# Shaping a minibinder against a SWIM-type domain protein

The target, a SWIM-type domain-containing protein or one domain of it: MLKITKVANKGLYMNNAFNSSNLDYLTKRYKKEYLKAWNLVNERGVKKYIFVPSGVERWIVKGRKKNYVVLPGIFCQCEDFYISVVIKRKKQTCYHLLAQMIAEETKKYEEIELKDECYSKVLCKLTCTLN

The starting design, a 73-residue minibinder: MKKKLVSVIIYKRDGKTYALFVDEDDPNKAKEYYLIDGNLKFIKEFNDVGEVIKIIQKNEILSNVEVDESEIQ

This is the structural model for those sequences.
Amino acid sequence: MLKITKVANKGLYMNNAFNSSNLDYLTKRYKKEYLKAWNLVNERGVKKYIFVPSGVERWIVKGRKKNYVVLPGIFCQCEDFYISVVIKRKKQTCYHLLAQMIAEETKKYEEIELKDECYSKVLCKLTCTLN
Amino acid sequence: MKKKLVSVIIYKRDGKTYALFVDEDDPNKAKEYYLIDGNLKFIKEFNDVGEVIKIIQKNEILSNVEVDESEIQ
């Protein structure tokens, strides 16, 4: 049986390369992603969902064909993040993740409160590719 | 440093938690494990990056971490 001591579900953001203190660096390094991210923020494409009473927070960022869950400063569900950041390691962010970081820093996002019992159904609807 | 870091994506589906180990030597390959109380049970190997992306986009992502390969027991 294979064991991993640090794989537990902690709800933590563990990647220091993507924390908010690195935003200035990322926006200067990734100018094309910055432009796309800023346009997305201005179009109100970044939303923060808060589930009560648990206090769980989830960030949803609008994509071209579907919405993506973003773990702040850590991860995006989009293809570009997996291919370019996780696998090939040729960049440190995609424009969706950068948009979340800009939105959080500038407070330019819609905040939506929902009950915990809606969690699974709401996330499925928000991230489905049907539209 | 002689140890290799392994990228792991943690996600949830149907109330169960999974760990996806990314193969840095072959980007089309990834291994999915069922995660129970800190223990891993192998489920399947993916050999197509497109199928891995579908899994990532269908599931609730909980974490993305890098672990020392030596901690994989």

The site on the target ran from a loop containing L2, K3 and I4, across the strand residues R58 and F75, to Q77 and a helical patch around Y82, with R89 and Y119 also in reach. Every structure and binding effect described here was computed, and none was measured.

## Trial 1

Replacing I with H at position 56 gave a large predicted loss against the starting design. In the binder's helix, I56 had rested against target F75, Q77 and Y82, its backbone hydrogen-bonded to Q77. The variant could not be placed reliably, so a polar ring probably suited this largely aromatic surface poorly.

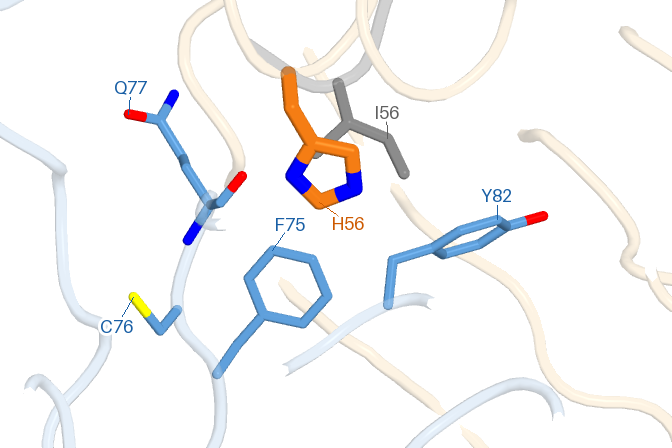
I to H at position 56, overlaid on the earlier pose, with the old side chain gray, the new one orange and target F75, Q77 and Y82 blue. Each close-up shows one of several predicted models, with close polar atoms joined by dashes; the text goes by what most predictions agree on, which may be fewer bonds.

## Trial 2

With F to G at position 21, I to V at 61 and N to D at 64, predicted binding was much weaker. Binder F21 had touched target I4, while I61 and N64 lay against target F75. No dependable pose emerged. Lost hydrophobic bulk or the new charge could have been responsible.

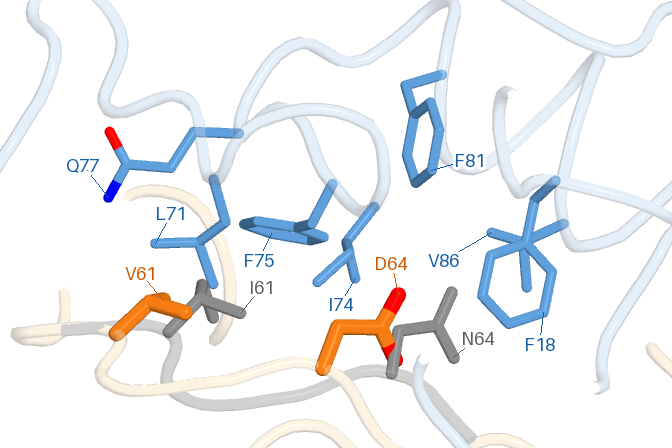
N to D at position 64 and I to V at 61, near target L71, F75 and F81.

## Trial 3

Together, L to F at position 40, V to P at 52 and L to A at 62 were predicted to be deleterious. Binder L40 had met target L2 and I4, V52 had met Y82, and L62 only grazed L71. The new pose was uncertain. Proline may have disrupted the helix, although its effect was not isolated.

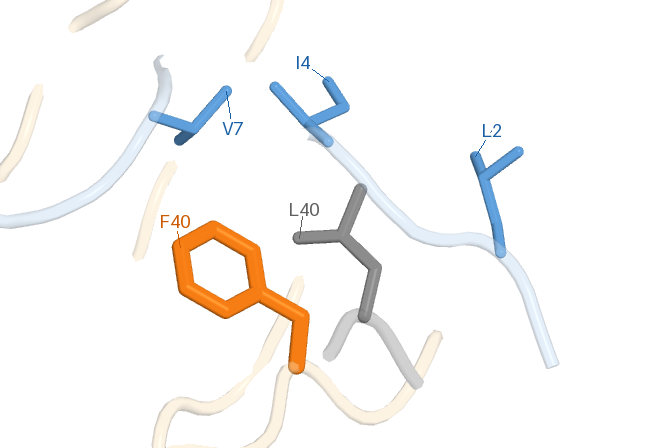
L to F at position 40, overlaid on the earlier pose beside target L2, I4 and V7.

## Trial 4

Q to G at position 57 brought a large predicted loss. Binder Q57 had leaned on target Q77 and hydrogen-bonded to its backbone, while its own backbone bonded to target K66. Glycine removed the side chain and probably loosened the helix, and the model found no convincing complex.

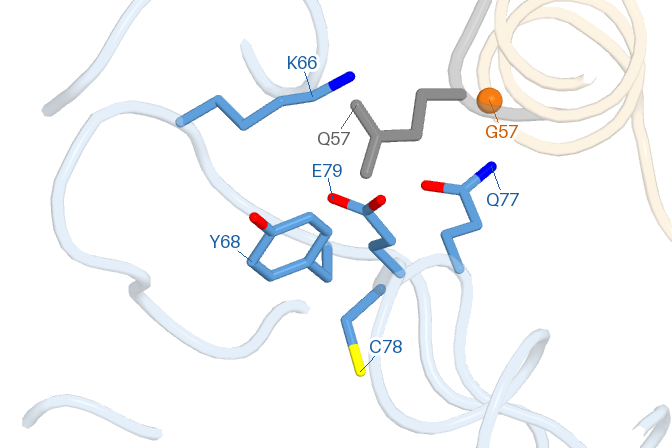
Q to G at position 57, near target K66, Y68 and Q77.

## Trial 5

M to G at position 1 produced a predicted gain and became the current lead. Neither residue at this end of the binder made lasting contact with the target. Elsewhere, binder S7 lost its hydrogen bond to target R89, and I53 lost touch with target I83. The contacts did not explain the gain.

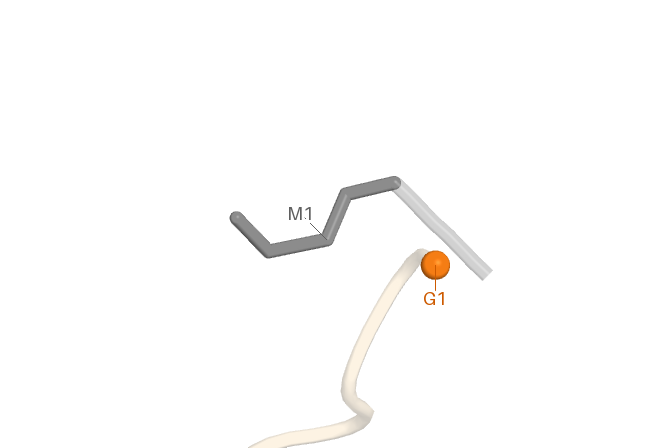
M to G at position 1, with the old binder overlaid on the new pose and no target residue close enough to draw.

## Trial 6

K to S at position 58 was predicted to be neutral and was not kept. Neither side chain at this helical position engaged the target consistently, which may explain the tolerance. Binder P27 gained a backbone hydrogen bond to target Y82, without apparent benefit.

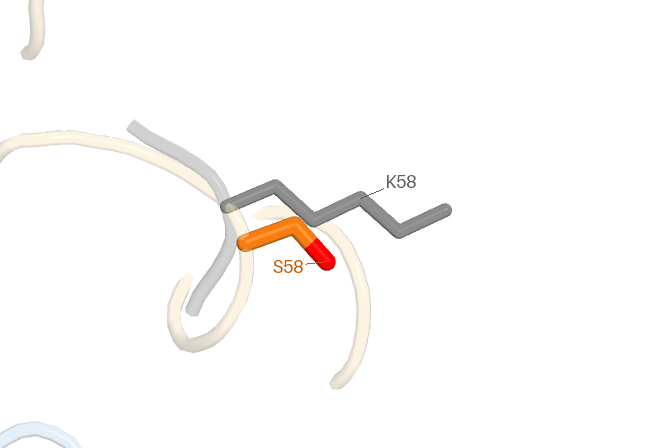
K to S at position 58, with no target residue near enough to show.

## Trial 7

Predicted binding was weaker with L to I at position 5, V to D at 22 and V to I at 52. Binder I5 gained a backbone hydrogen bond to target R89, and I52 stayed against Y82. Strand position 22 kept its contact with target I87 but lost Y82. A carboxylate beside this hydrophobic patch was a plausible, unproven cause.

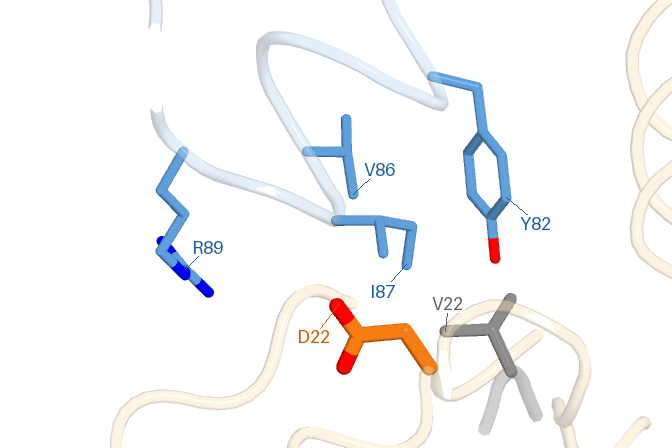
V to D at position 22, near target Y82, V86 and I87.

## Trial 8

V to H at position 49 was predicted to be strongly deleterious. From the binder's helix, V49 had pressed against target Y82. Histidine left no trustworthy pose, suggesting that this spot preferred a small nonpolar group to a larger polar ring.

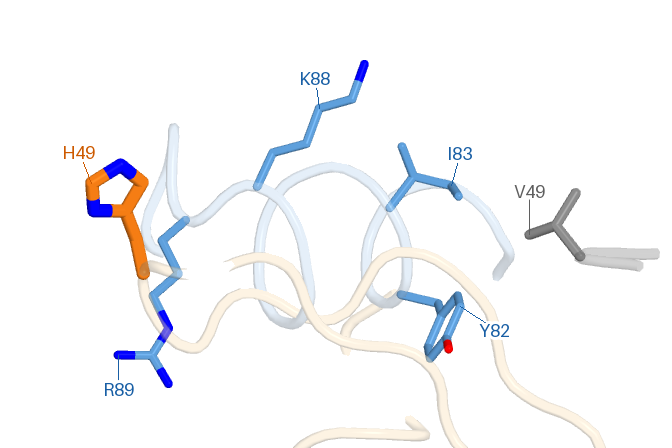
V to H at position 49, overlaid on the earlier pose near target Y82 and I83.

## Trial 9

A large predicted loss followed I to Y at position 61. The binder's strand had held I61 against target F75, and the variant had no reliable placement. Tyrosine may have been too long or too polar for the space that isoleucine filled.

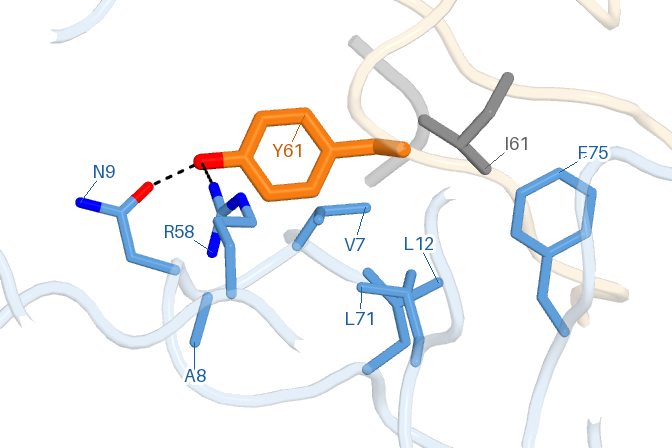
I to Y at position 61, near target R58, L71 and F75.

## Trial 10

With G to M at position 38, predicted binding was far weaker. In the current lead, this loop glycine formed a backbone-to-backbone hydrogen bond with target K3. The variant's pose was unresolved. Glycine can adopt backbone angles that strain other residues, and the loop may have needed that freedom.

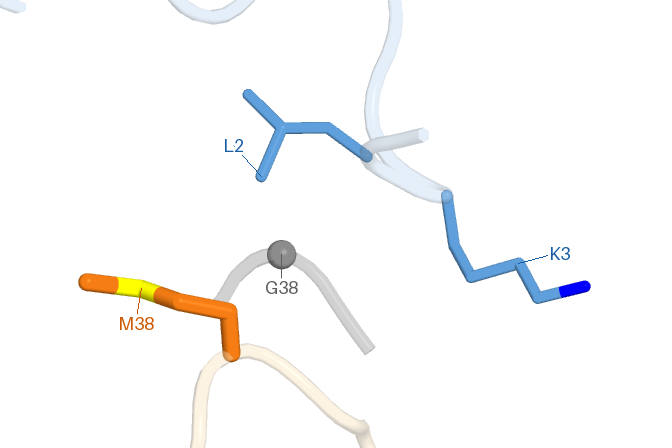
G to M at position 38, overlaid on the earlier pose beside target L2 and K3.

## Trial 11

Combining L to I at position 40, Q to M at 57 and I to V at 61 gave a large predicted loss. In the current lead, L40 merely brushed target I4, Q57 hydrogen-bonded to the Q77 backbone, and I61 touched F75. No credible pose resulted. Methionine could not supply glutamine's side-chain bond, though the other replacements may also have contributed.

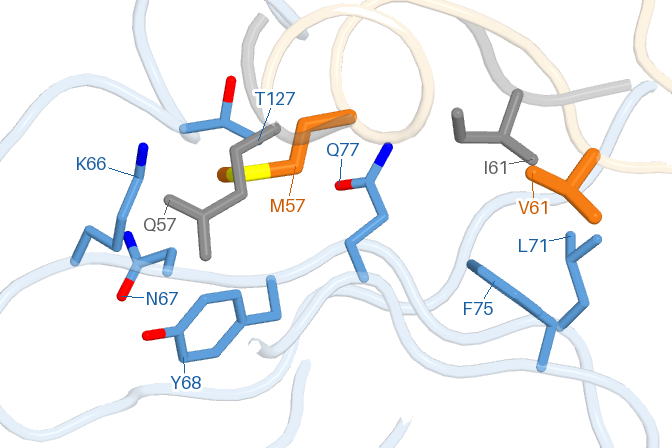
Q to M at position 57 and I to V at 61, near target K66, F75 and Q77.

## Trial 12

V to I at position 67 left predicted binding about the same, and the current lead stayed. Valine had only skimmed target I4 and T5, whereas the longer isoleucine settled against I4. Binder Q73 also gained a backbone hydrogen bond with target K3. These added contacts made no evident difference.

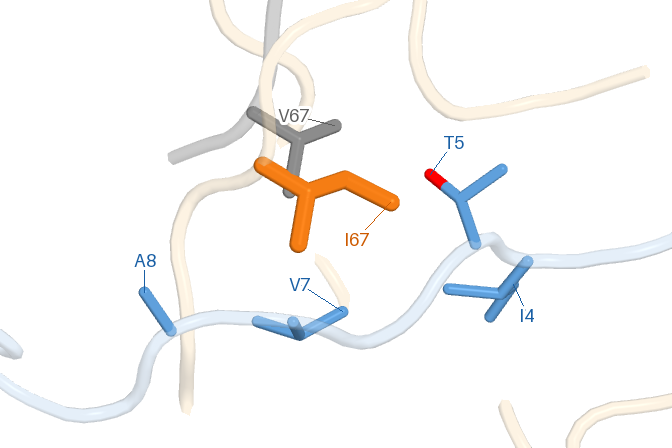
V to I at position 67, near target I4, T5 and V7.

## Trial 13

E to Q at position 60 was predicted to be deleterious. Binder E60 had formed a salt bridge with target R58 and a hydrogen bond with Y119. Glutamine, similar in shape but uncharged, kept the hydrogen bond and lost the bridge. Binder L35 also lost contact with target I4, but the missing charge was the likelier cause.

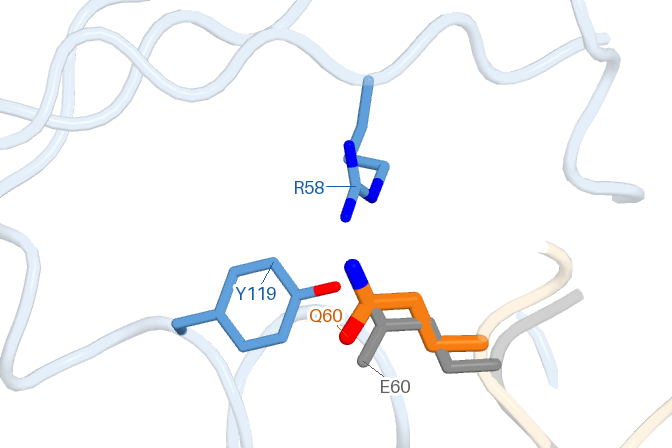
E to Q at position 60, beside target R58 and Y119.

## Trial 14

N to F at position 64 delivered a large predicted gain and became the current lead. Asparagine had touched target F75 and made a backbone hydrogen bond to N15. Phenylalanine gave up that bond but nestled among target I74, F75, F81 and V86, probably filling a hydrophobic pocket that the small amide had left underused.

The pose shifted too. Binder L5 and S7 engaged target R89, V49 took over from V22 against I87, and L35 left target I4.

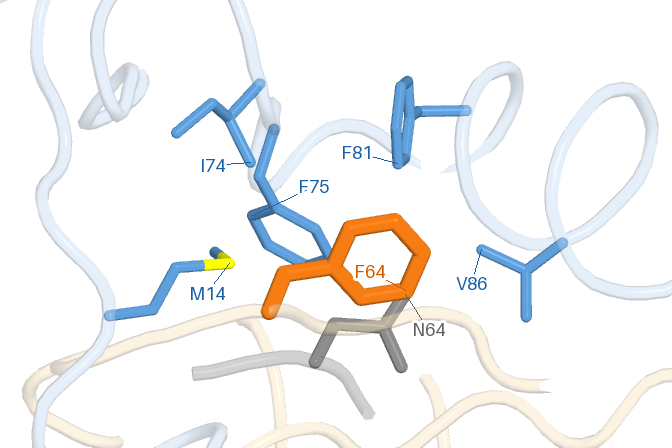
N to F at position 64, among target I74, F75, F81 and V86.

## Trial 15

Predicted binding was much weaker after T to F at position 17, L to Y at 35 and V to H at 49. Binder T17 and L35 had made little or no target contact, while V49 lay against target Y82 and I87. The pose became uncertain. Histidine at 49 had already been unfavorable alone, making it the leading suspect.

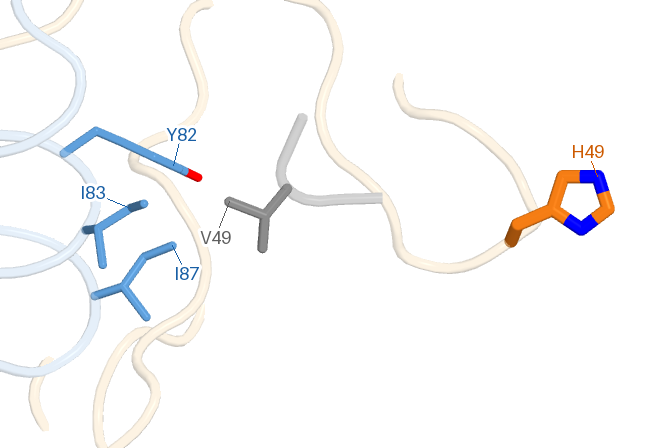
V to H at position 49, overlaid on the earlier pose near target Y82, I83 and I87.

## Trial 16

V to A at position 22, I to M at 53 and E to D at 60 were jointly predicted to be beneficial, and all three entered the current lead. Position 22 withdrew from target Y82 and now only grazed V86 and I87. M53 retained target E79 and Y82 but lost I83. D60 preserved the R58 salt bridge and both the hydrogen bond and packing with Y119, while adding contact with L123.

In the shifted pose, binder G38 bonded to the backbone of target I4 and Q57 leaned on K66, while L5 left R89 and V49 left I87. Shorter side chains may have let the binder settle differently, but no single replacement could be credited.

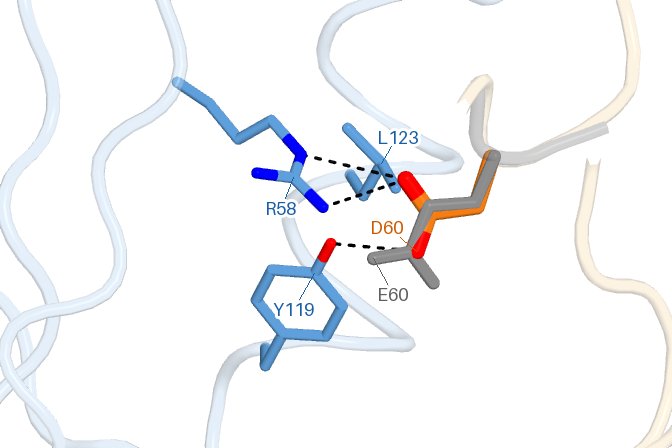
E to D at position 60, beside target R58, Y119 and L123.

## Trial 17

V to L at position 52, M to Y at 53 and I to M at 61 caused a large predicted loss. Binder V52 and M53 had covered target Y82, with M53 also touching E79, while I61 met L71, F75 and Q77. The variant could not be positioned with confidence. Crowding around Y82 or a poorer fit at 61 could each have been responsible.

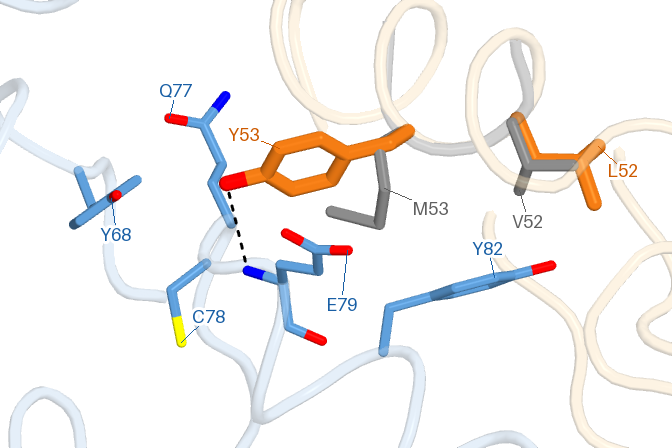
M to Y at position 53 and V to L at 52, near target Q77, E79 and Y82.

## What this target wants from a binder

The best design came from trial 16 and carried G1, A22, M53, D60 and F64. Its predicted binding was much stronger than at the start, with a confidently modelled interface.

Its sequence: GKKKLVSVIIYKRDGKTYALFADEDDPNKAKEYYLIDGNLKFIKEFNDVGEVMKIIQKNDILSFVEVDESEIQ

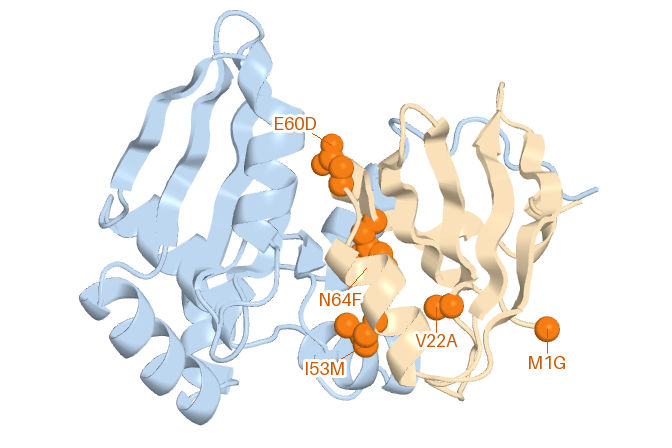
The final complex, with the target pale blue, the binder pale orange and side chains that differ from the start as orange spheres.

The predictions favored a hydrophobic center. Phenylalanine at binder position 64, against target I74, F75, F81 and V86, gave the one large gain. I56 and I61 covered target F75, while V49, V52, M53 and I56 surrounded Y82.

Around that center, the predictions favored a negative charge at binder position 60 facing target R58, glutamine at 57 beside Q77, and glycine at 38, whose backbone joined that of L40 in pairing with the target's N-terminal loop. Binder S7 and E66 bonded to target R89, although neither was varied.

They disfavored histidine at 49 or 56, tyrosine at 61, glycine at 57, methionine at 38 and loss of the charge at 60. Proline at 52 and aspartate at 22 were also suspect, but each was tried only alongside other replacements.